The starting design was an 89-residue minibinder that lay against its target, an HPP family protein from Pseudonocardia, through an N-terminal loop and three helices. All structures and changes in binding described here were predicted by computation, and none was confirmed by measurement.

Target sequence: MHVRDVMRTGVTTVRADTPIAVAARVLVGRGHASSPVVDAEDRVVGVVSESDLLAGRVPVGGDPGEIDPEEVVAAVMTHHPFTAGPDDDLAFTVARMLENGLRALPVESGGRCVGLLSRHDVLREVARGSLQSEERWREHAGMASRDRG

Starting design: SRSRRGGREVPHPGVFNNVVNRASPELRRRLYRLKRRLHKLLTFEELDEFYYEVNEAAARLRREGRSIEEIAEELVDYMEEVVRRLEAR

In silico complex, binder last:
């Protein structure tokens, strides 16, 4: 099973110079927890989450927060995010997501954003019983078992 | 795995942001304020180089066995120094 088999396509993207308030409306309106951030050539330059957009705008830990209505996505986004290719092995990609604490990662092909893979998308496939990369599951399980054995 | 930025491979993608999100609330607030400050002081290209550097530094400190809090503290110190130098020019 490959990343393309599970990833969301047709995802709404934002630009690095998108105002934070606009990006927040995009995420809420689409029901998405994250969005790829792209340049004019649709290359991934970042990823932005709901928590990123809230950072510094809502008081956290006694900090009153500072709201700048001109502040843009680039100021709070993850720069240099992990990305995957659509033909990447799904089980391996999921292992990397878990190791690095990633809830979502942009998918790129030919230098362009083609989708978004989230942990929720993967969990949905596990729940449906369709996540079966026998080669990948054997490799992953084999490394854990053999290292202990 | 890898991240791409402007067609080149990034060796330690997302490591800095992972530290920011796991740091204590106080350190996370300082890191976000410093990120927002640097965004006002640097061009997008200069920010790209900055994030390349801090991702590498965070990855190194993690390999050395430093805790998230220790890494966050060192990154705050570094970023404060960068801001000071930029504001002086």
């Amino acid at each position: 099973m490959h990343v393309r088999d599970v990833m969301r396509t047709g995802v709404t993207t934002v630009r690095a110079d998108t105002p934070i308030a606009v990006a927040a409306r995009v995420l809420v309106g689409r029901g998405h927890a994250s969005s790829p951030v792209v340049d004019a050539e649709d290359r991934v330059v970042g990823v932005v989450s709901e928590s990123d957009l809230l950072a510094g705008r809502v008081p956290v830990g006694g900090d009153p927060g500072e709201i700048d209505p001109e502040e843009v996505v680039a100021a709070v986004m993850t720069h240099h995010p992990f990305t995957a290719g659509p033909d990447d092995d799904l089980a391996f990609t999921v292992a990397r997501m878990l190791e690095n604490g990633l809830r979502a990662l942009p998918v790129e092909s030919g230098g362009r954003c083609v989708g978004l893979l989230s942990r929720h998308d993967v969990l949905r496939e596990v729940a449906r019983g369709s996540l079966q990369s026998e080669e990948r599951w054997r490799e992953h399980a084999g490394m854990a078992s053999r290292d202990r054995g | 795995s890898r991240s791409r930025r402007g067609g080149r491979e990034v060796p330690h993608p997302g490591v800095f942001n992972n530290v920011v999100n796991r740091a204590s609330p106080e350190l996370r607030r300082r890191l976000y304020r410093l990120k927002r400050r640097l965004h006002k002081l640097l061009t997008f290209e200069e920010l790209d180089e900055f994030y390349y550097e801090v991702n590498e530094a965070a990855a190194r400190l993690r390999r050395e066995g430093r805790s998230i809090e220790e890494i966050a503290e060192e990154l705050v110190d570094y970023m404060e120094e960068v801001v000071r130098r930029l504001e002086a020019r």

Residues belong to the binder unless marked as the target's. The binder's loop ran alongside target residues H80 to T83, and N17 in helix 1 hydrogen-bonded to target T78. Helix 2 laid Y32 and H39 against target alanines and offered basic side chains to target D63, D68 and E71. Helix 3 met target M77, H79 and H80. Each new design was made from, and compared with, the best so far, called the reference.

The first design carried P13→V, at a loop proline that rested on target F82. As far as binding the target went, the edit was predicted to be severely detrimental. The binder could no longer be placed with confidence. Proline restricts the backbone, and it may have held the loop in a shape that fitted the target.

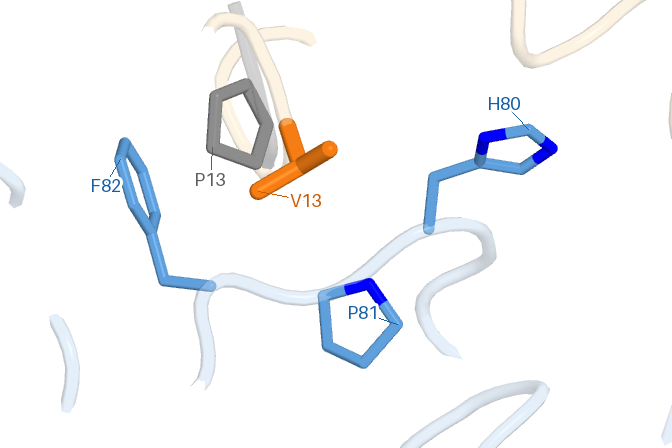
P13→V beside target H80, P81 and F82, with the old side chain in gray, the new one in orange and the target's residues in blue. The close-ups each come from a single predicted structure, whose polar contacts are dashed; the text follows the consensus of the predictions, so the two can differ.

The edit R5→I replaced a loop arginine that lay against target V45 and H80. Compared with the reference, this design was judged equivalent in predicted binding, and it was not kept. Isoleucine touched the same residues, which suggested that arginine had contributed its hydrocarbon stem more than its charge.

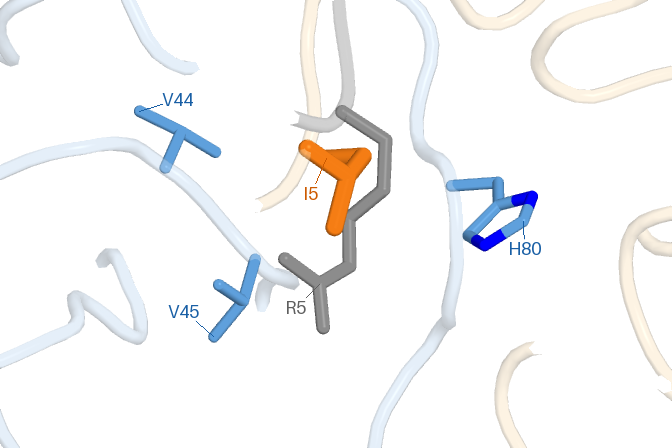
R5→I beside target V44, V45 and H80.

The next design combined R5→K, G14→Q and Y52→R. R5 had contacted target V45 and H80, G14 had made a backbone-to-backbone hydrogen bond with that histidine, and Y52 in helix 3 had grazed it. With these edits in the binder, predicted affinity fell sharply, and no reliable pose emerged. A side chain at position 14 may have disturbed the close approach of the backbones, but the effects of the three edits could not be separated.

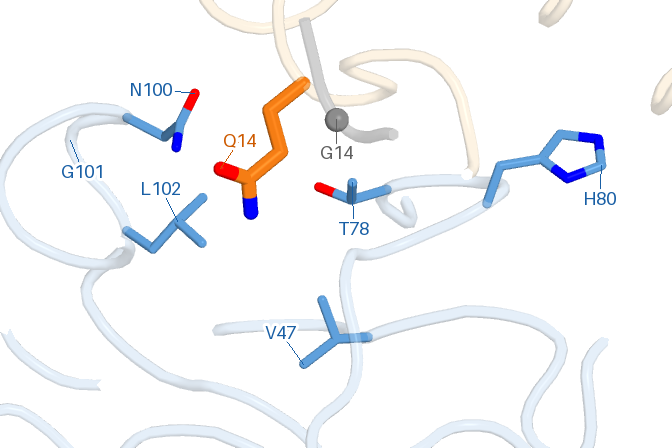
G14→Q near target T78, H80, N100 and L102.

Another design joined Y32→R, D48→S and V76→L. Y32 had hydrogen-bonded to target D52 and leaned on target A55, while D48 in helix 3 had packed against target H80 and hydrogen-bonded to it through backbone and side chain. The binder's V76, in helix 4, had no lasting target contact. For computed binding, the combination was detrimental. R32 only brushed target A55, S48 kept the hydrogen bonds without the packing, and F44 reached target A16. Losing the tyrosine's ring and hydroxyl was a plausible cause, though that edit was never tested alone.

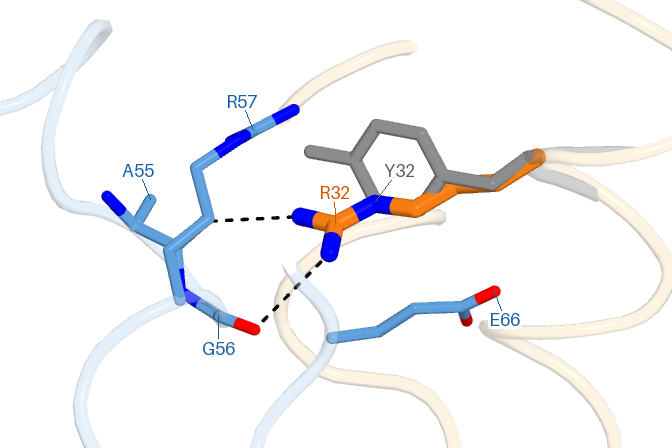
Y32→R near target A55, G56, R57 and E66, with the old binder laid onto the new pose.

The edit V10→M lengthened a loop residue that sat against target H80. Set beside the reference, the design was predicted to bind worse. Methionine still touched the histidine, so the contacts did not explain the loss; the short, branched valine may simply have steadied the loop better.

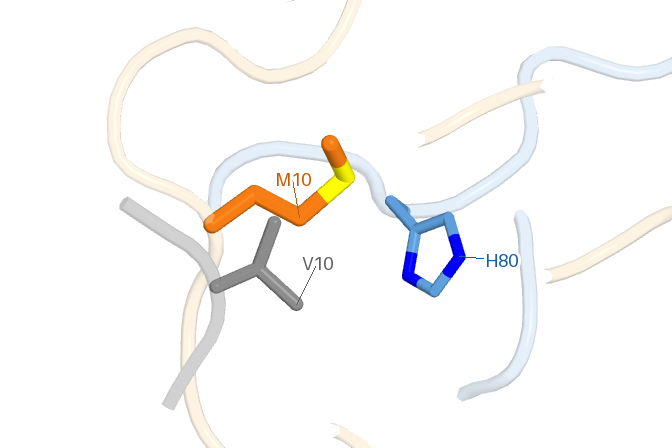
V10→M beside target H80.

With P13→F, an aromatic side chain replaced the proline resting on target F82. Once it was in the binder, modelled affinity dropped steeply, and the complex had no dependable arrangement. Two phenylalanines can stack, but both valine and phenylalanine had now failed here. The likely requirement was proline's particular shape and rigidity, which hydrophobicity alone could not supply.

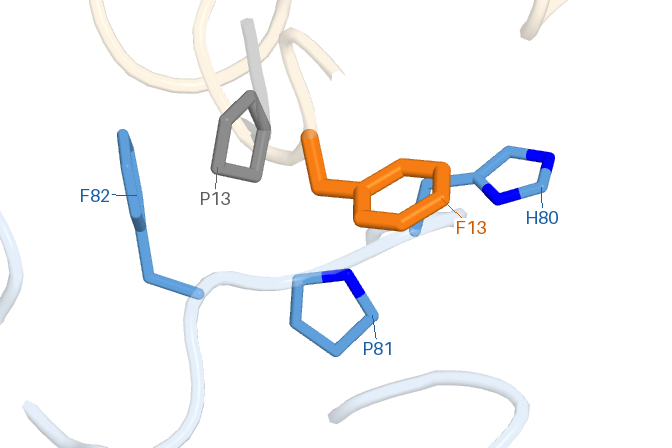
P13→F beside target H80, P81 and F82.

The edit R4→S shortened a loop arginine that only skimmed target V44 and E108. In terms of predicted binding, it was neutral, and the reference stood. Serine remained in faint contact with target E108, and elsewhere R33 lost its salt bridge to target D63. Neither that bridge nor the long side chain at position 4 appeared essential.

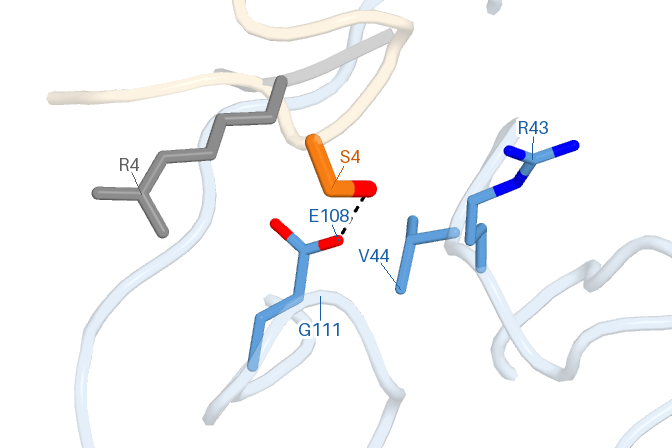
R4→S near target R43, V44, E108 and G111.

In helix 2, H39→M replaced a histidine that lay across target A74 and A75. Against the reference, its computed binding was judged worse, and no pose could be trusted. The flat ring may have suited the small alanine side chains better than a flexible methionine did.

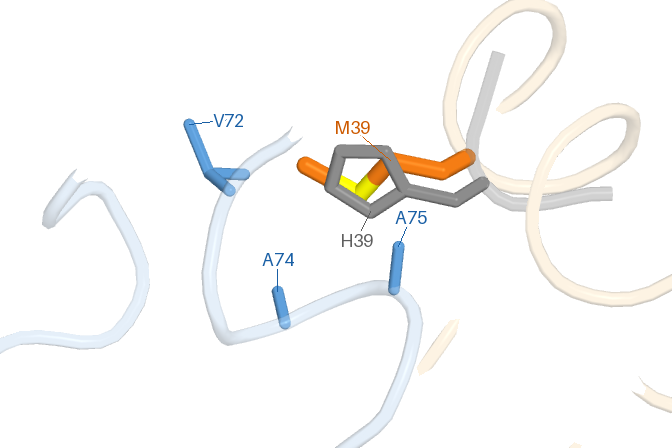
H39→M beside target V72, A74 and A75.

The edit D48→Y put a large ring in place of the aspartate that packed against and hydrogen-bonded to target H80. With tyrosine there, predicted affinity fell and the binder's placement became uncertain. The backbone at position 48 had come close enough to bond to the histidine, so there was probably little room for such bulk.

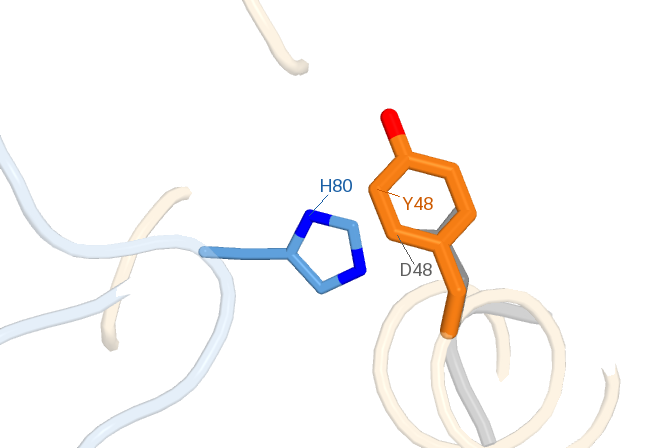
D48→Y beside target H80.

The edit L27→A trimmed a helix 2 leucine that had no steady contact with the target. For binding, it was predicted to be beneficial, and this design became the reference. R28 gained a hydrogen bond to target S51 and F44 settled against target H79, while R36 lost its bond to the backbone of target E66 and K40 its salt bridge to target D68. Alanine made no steady contact either, so the effect was presumably indirect, perhaps through a small adjustment in how the helices sat.

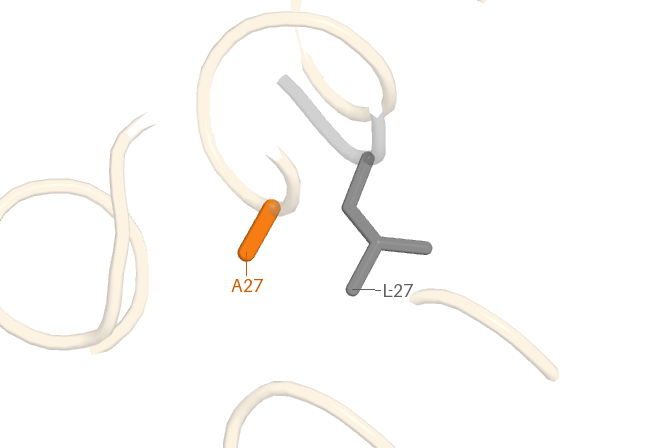
L27→A, with no target residue close enough to be drawn.

On this background came R22→K, K35→R and L47→Y together. R22 in helix 1 had grazed target E99, and L47 in helix 3 had rested on target H79. K35 in helix 2 had hydrogen-bonded to the backbone of target V76 and M77. Weighed against the reference, the design was predicted to bind worse. The binder shifted, with R35 and Y47 both bonding to the backbone of target A75 and K22 losing steady contact. P13 and N17 found new contacts, but G14, R28 and Y32 lost their hydrogen bonds to target H80, S51 and D52, respectively. The larger side chains may have displaced the binder from a better seat.

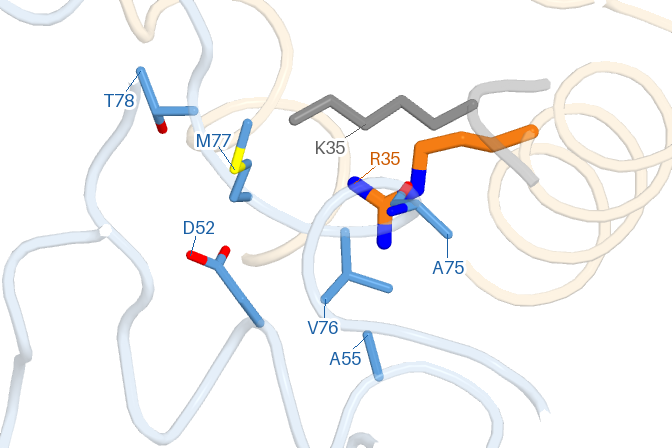
K35→R near target A75, V76, M77 and T78.

The next design carried V15→A, N17→Q and N55→D. In helix 1, V15 had no stable target contact and N17 hydrogen-bonded to target T78; in helix 3, N55 lightly touched target H79 and H80. When these edits entered the binder, predicted affinity rose, and all three joined L27→A in the reference. Q17 still held target T78, D55 hydrogen-bonded to target H80, and A15 stayed out of contact. H39 bonded to the backbone of target A74, and R36 and K40 recovered their lost interactions, although R28 released target S51 and F44 left target V45 and M77. A carboxylate is a good partner for histidine, but no single edit could be credited.

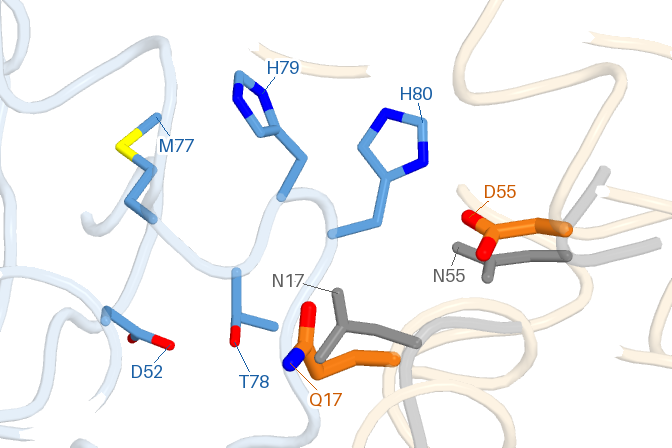
N17→Q and N55→D near target D52, T78, H79 and H80.

The edit G14→H added a side chain to the loop glycine whose backbone paired with that of target H80. As far as modelled binding went, it was detrimental. The backbone bond survived, and the new ring touched target T78, F82 and L102. N18 also gained a hydrogen bond to target N100, while R33 lost its salt bridge to target D63. The added contacts may have come at the cost of strain, since glycine adopts backbone angles that other residues resist.

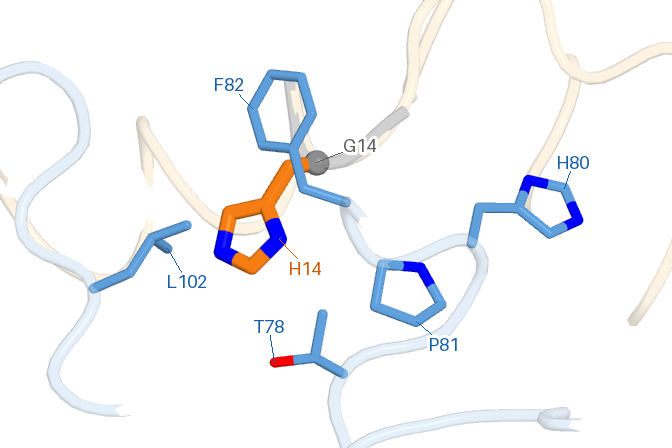
G14→H among target T78, H80, F82 and L102.

In helix 2, K40→R exchanged a lysine that formed salt bridges with target E66 and D68. Its predicted binding was judged equivalent to that of the reference, and lysine stayed. Arginine made only glancing contact with target D68 and E71. The lost bridges seemed to be worth little, as is common when water competes for charged groups.

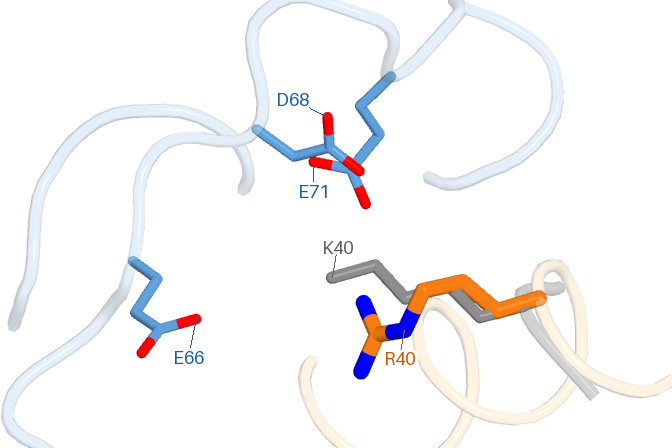
K40→R near target E66, D68 and E71.

The edit S1→Y enlarged the N-terminal residue, which had just reached target T83. With tyrosine in place, computed affinity held, and the edit was not carried forward. Y1 lay against target R96 and bonded through its backbone to target D88. Ordering a mobile chain end may have cost about as much as these contacts returned.

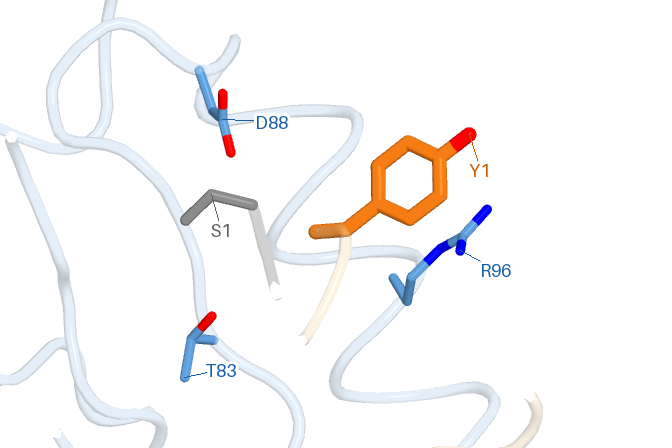
S1→Y near target T83, D88 and R96, with the old binder laid onto the new pose.

The edit D48→S was then made alone, in a reference whose aspartate only brushed target H80. For predicted binding it was beneficial, and the design became the new reference. The pose shifted, and serine hydrogen-bonded to target H80 through both backbone and side chain. F44 gained packing against target A16, A74 and M77, while the hydrogen bonds from H39 to target A74 and from D55 to target H80 disappeared. A small polar residue probably let helix 3 seat more closely, consistent with the poor result for tyrosine. The earlier loss with D48→S may therefore have come from its companion edits or from the different background.

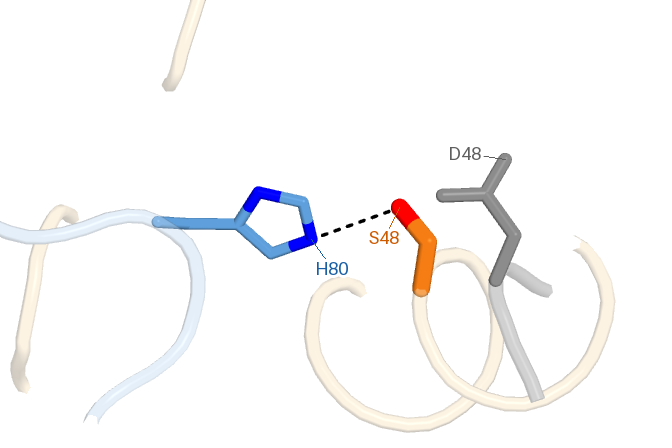
D48→S beside target H80.

The edit R22→F replaced the helix 1 arginine, which now hydrogen-bonded to the backbone of target E99. In comparison with the reference, binding was predicted to be about the same, so arginine remained. Phenylalanine lay against target G101, Q17 gained a hydrogen bond to target T78, and V10 lost its packing against target H80. The gains and losses apparently balanced.

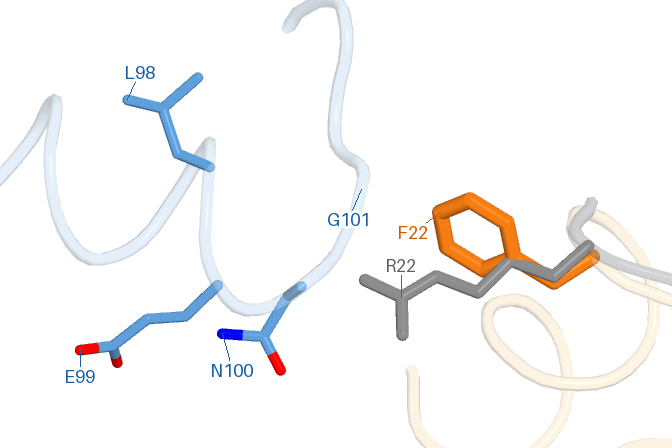
R22→F near target L98, E99, N100 and G101.

The edit R22→E reversed the charge of that same arginine, the partner of the backbone at target E99. When glutamate went into the binder, predicted affinity fell. It scarcely reached target G101; Q17 bonded to target T78, and F44 gained contact with target H79 as L47 lost it. Because uncharged phenylalanine had been tolerated, repulsion from target E99 or the lack of a replacement contact was a likelier cause than the loss of positive charge.

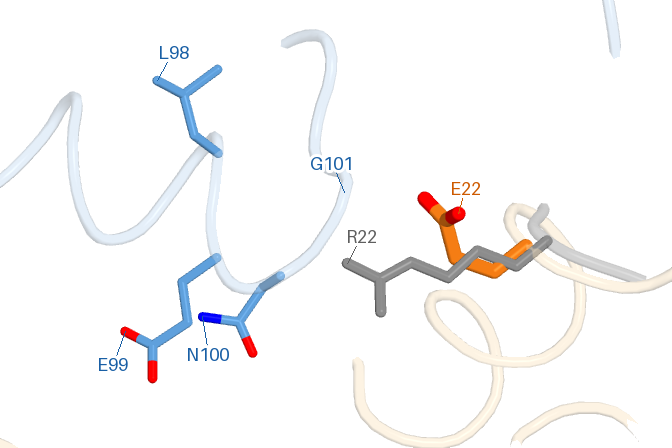
R22→E near target L98, E99, N100 and G101.

The best design overall thus carried V15→A, N17→Q, L27→A, D48→S and N55→D. It was predicted to bind far better than the starting design, and its interface was modelled with confidence.

Final design: SRSRRGGREVPHPGAFQNVVNRASPEARRRLYRLKRRLHKLLTFEELSEFYYEVDEAAARLRREGRSIEEIAEELVDYMEEVVRRLEAR

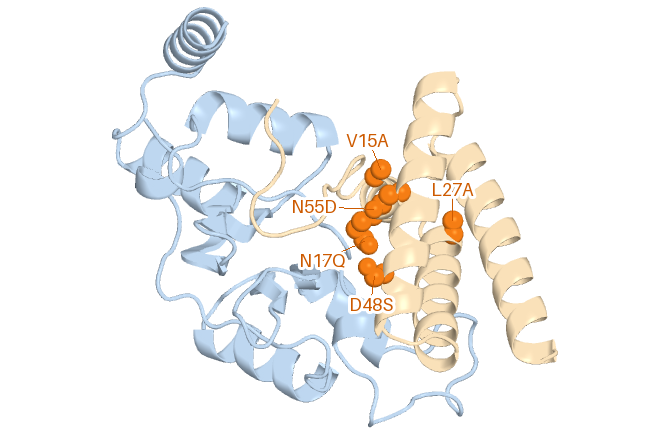
The whole final complex, with the target in pale blue, the binder in pale orange and the side chains that differ from the start as orange spheres.

Taken together, the predictions favored a binder fitted closely around target residues T78 to F82. On the loop side, this meant a compact valine at position 10 against target H80, proline at 13 against target F82, and glycine at 14 pairing with the target's backbone, with Q17 nearby on target T78. From helix 3, they favored a small hydrogen-bonding serine at 48 beside target H80. Around it, L47 and Y51 met target H79, Y52 met target H80, and F44 covered a nonpolar patch of target A16, V45, A74 and M77.

Along helix 2, the favored design kept the ring of H39 over target A74 and A75 and had alanine at 27, outside the interface. It also kept Y32 bonded to target D52 and K35 bonded to the backbone of target V76 and M77, although these two were edited only in combinations. R33, R36 and K40 faced the acidic target residues E66, E71 and D68, where individual salt bridges appeared dispensable. Positions 1, 4 and 5 tolerated the single edits tried, and position 22 accepted arginine or phenylalanine. The predictions disfavored replacing P13 above all, and also methionine at 10 or 39, bulk at 14 or 48, and an acidic side chain at 22.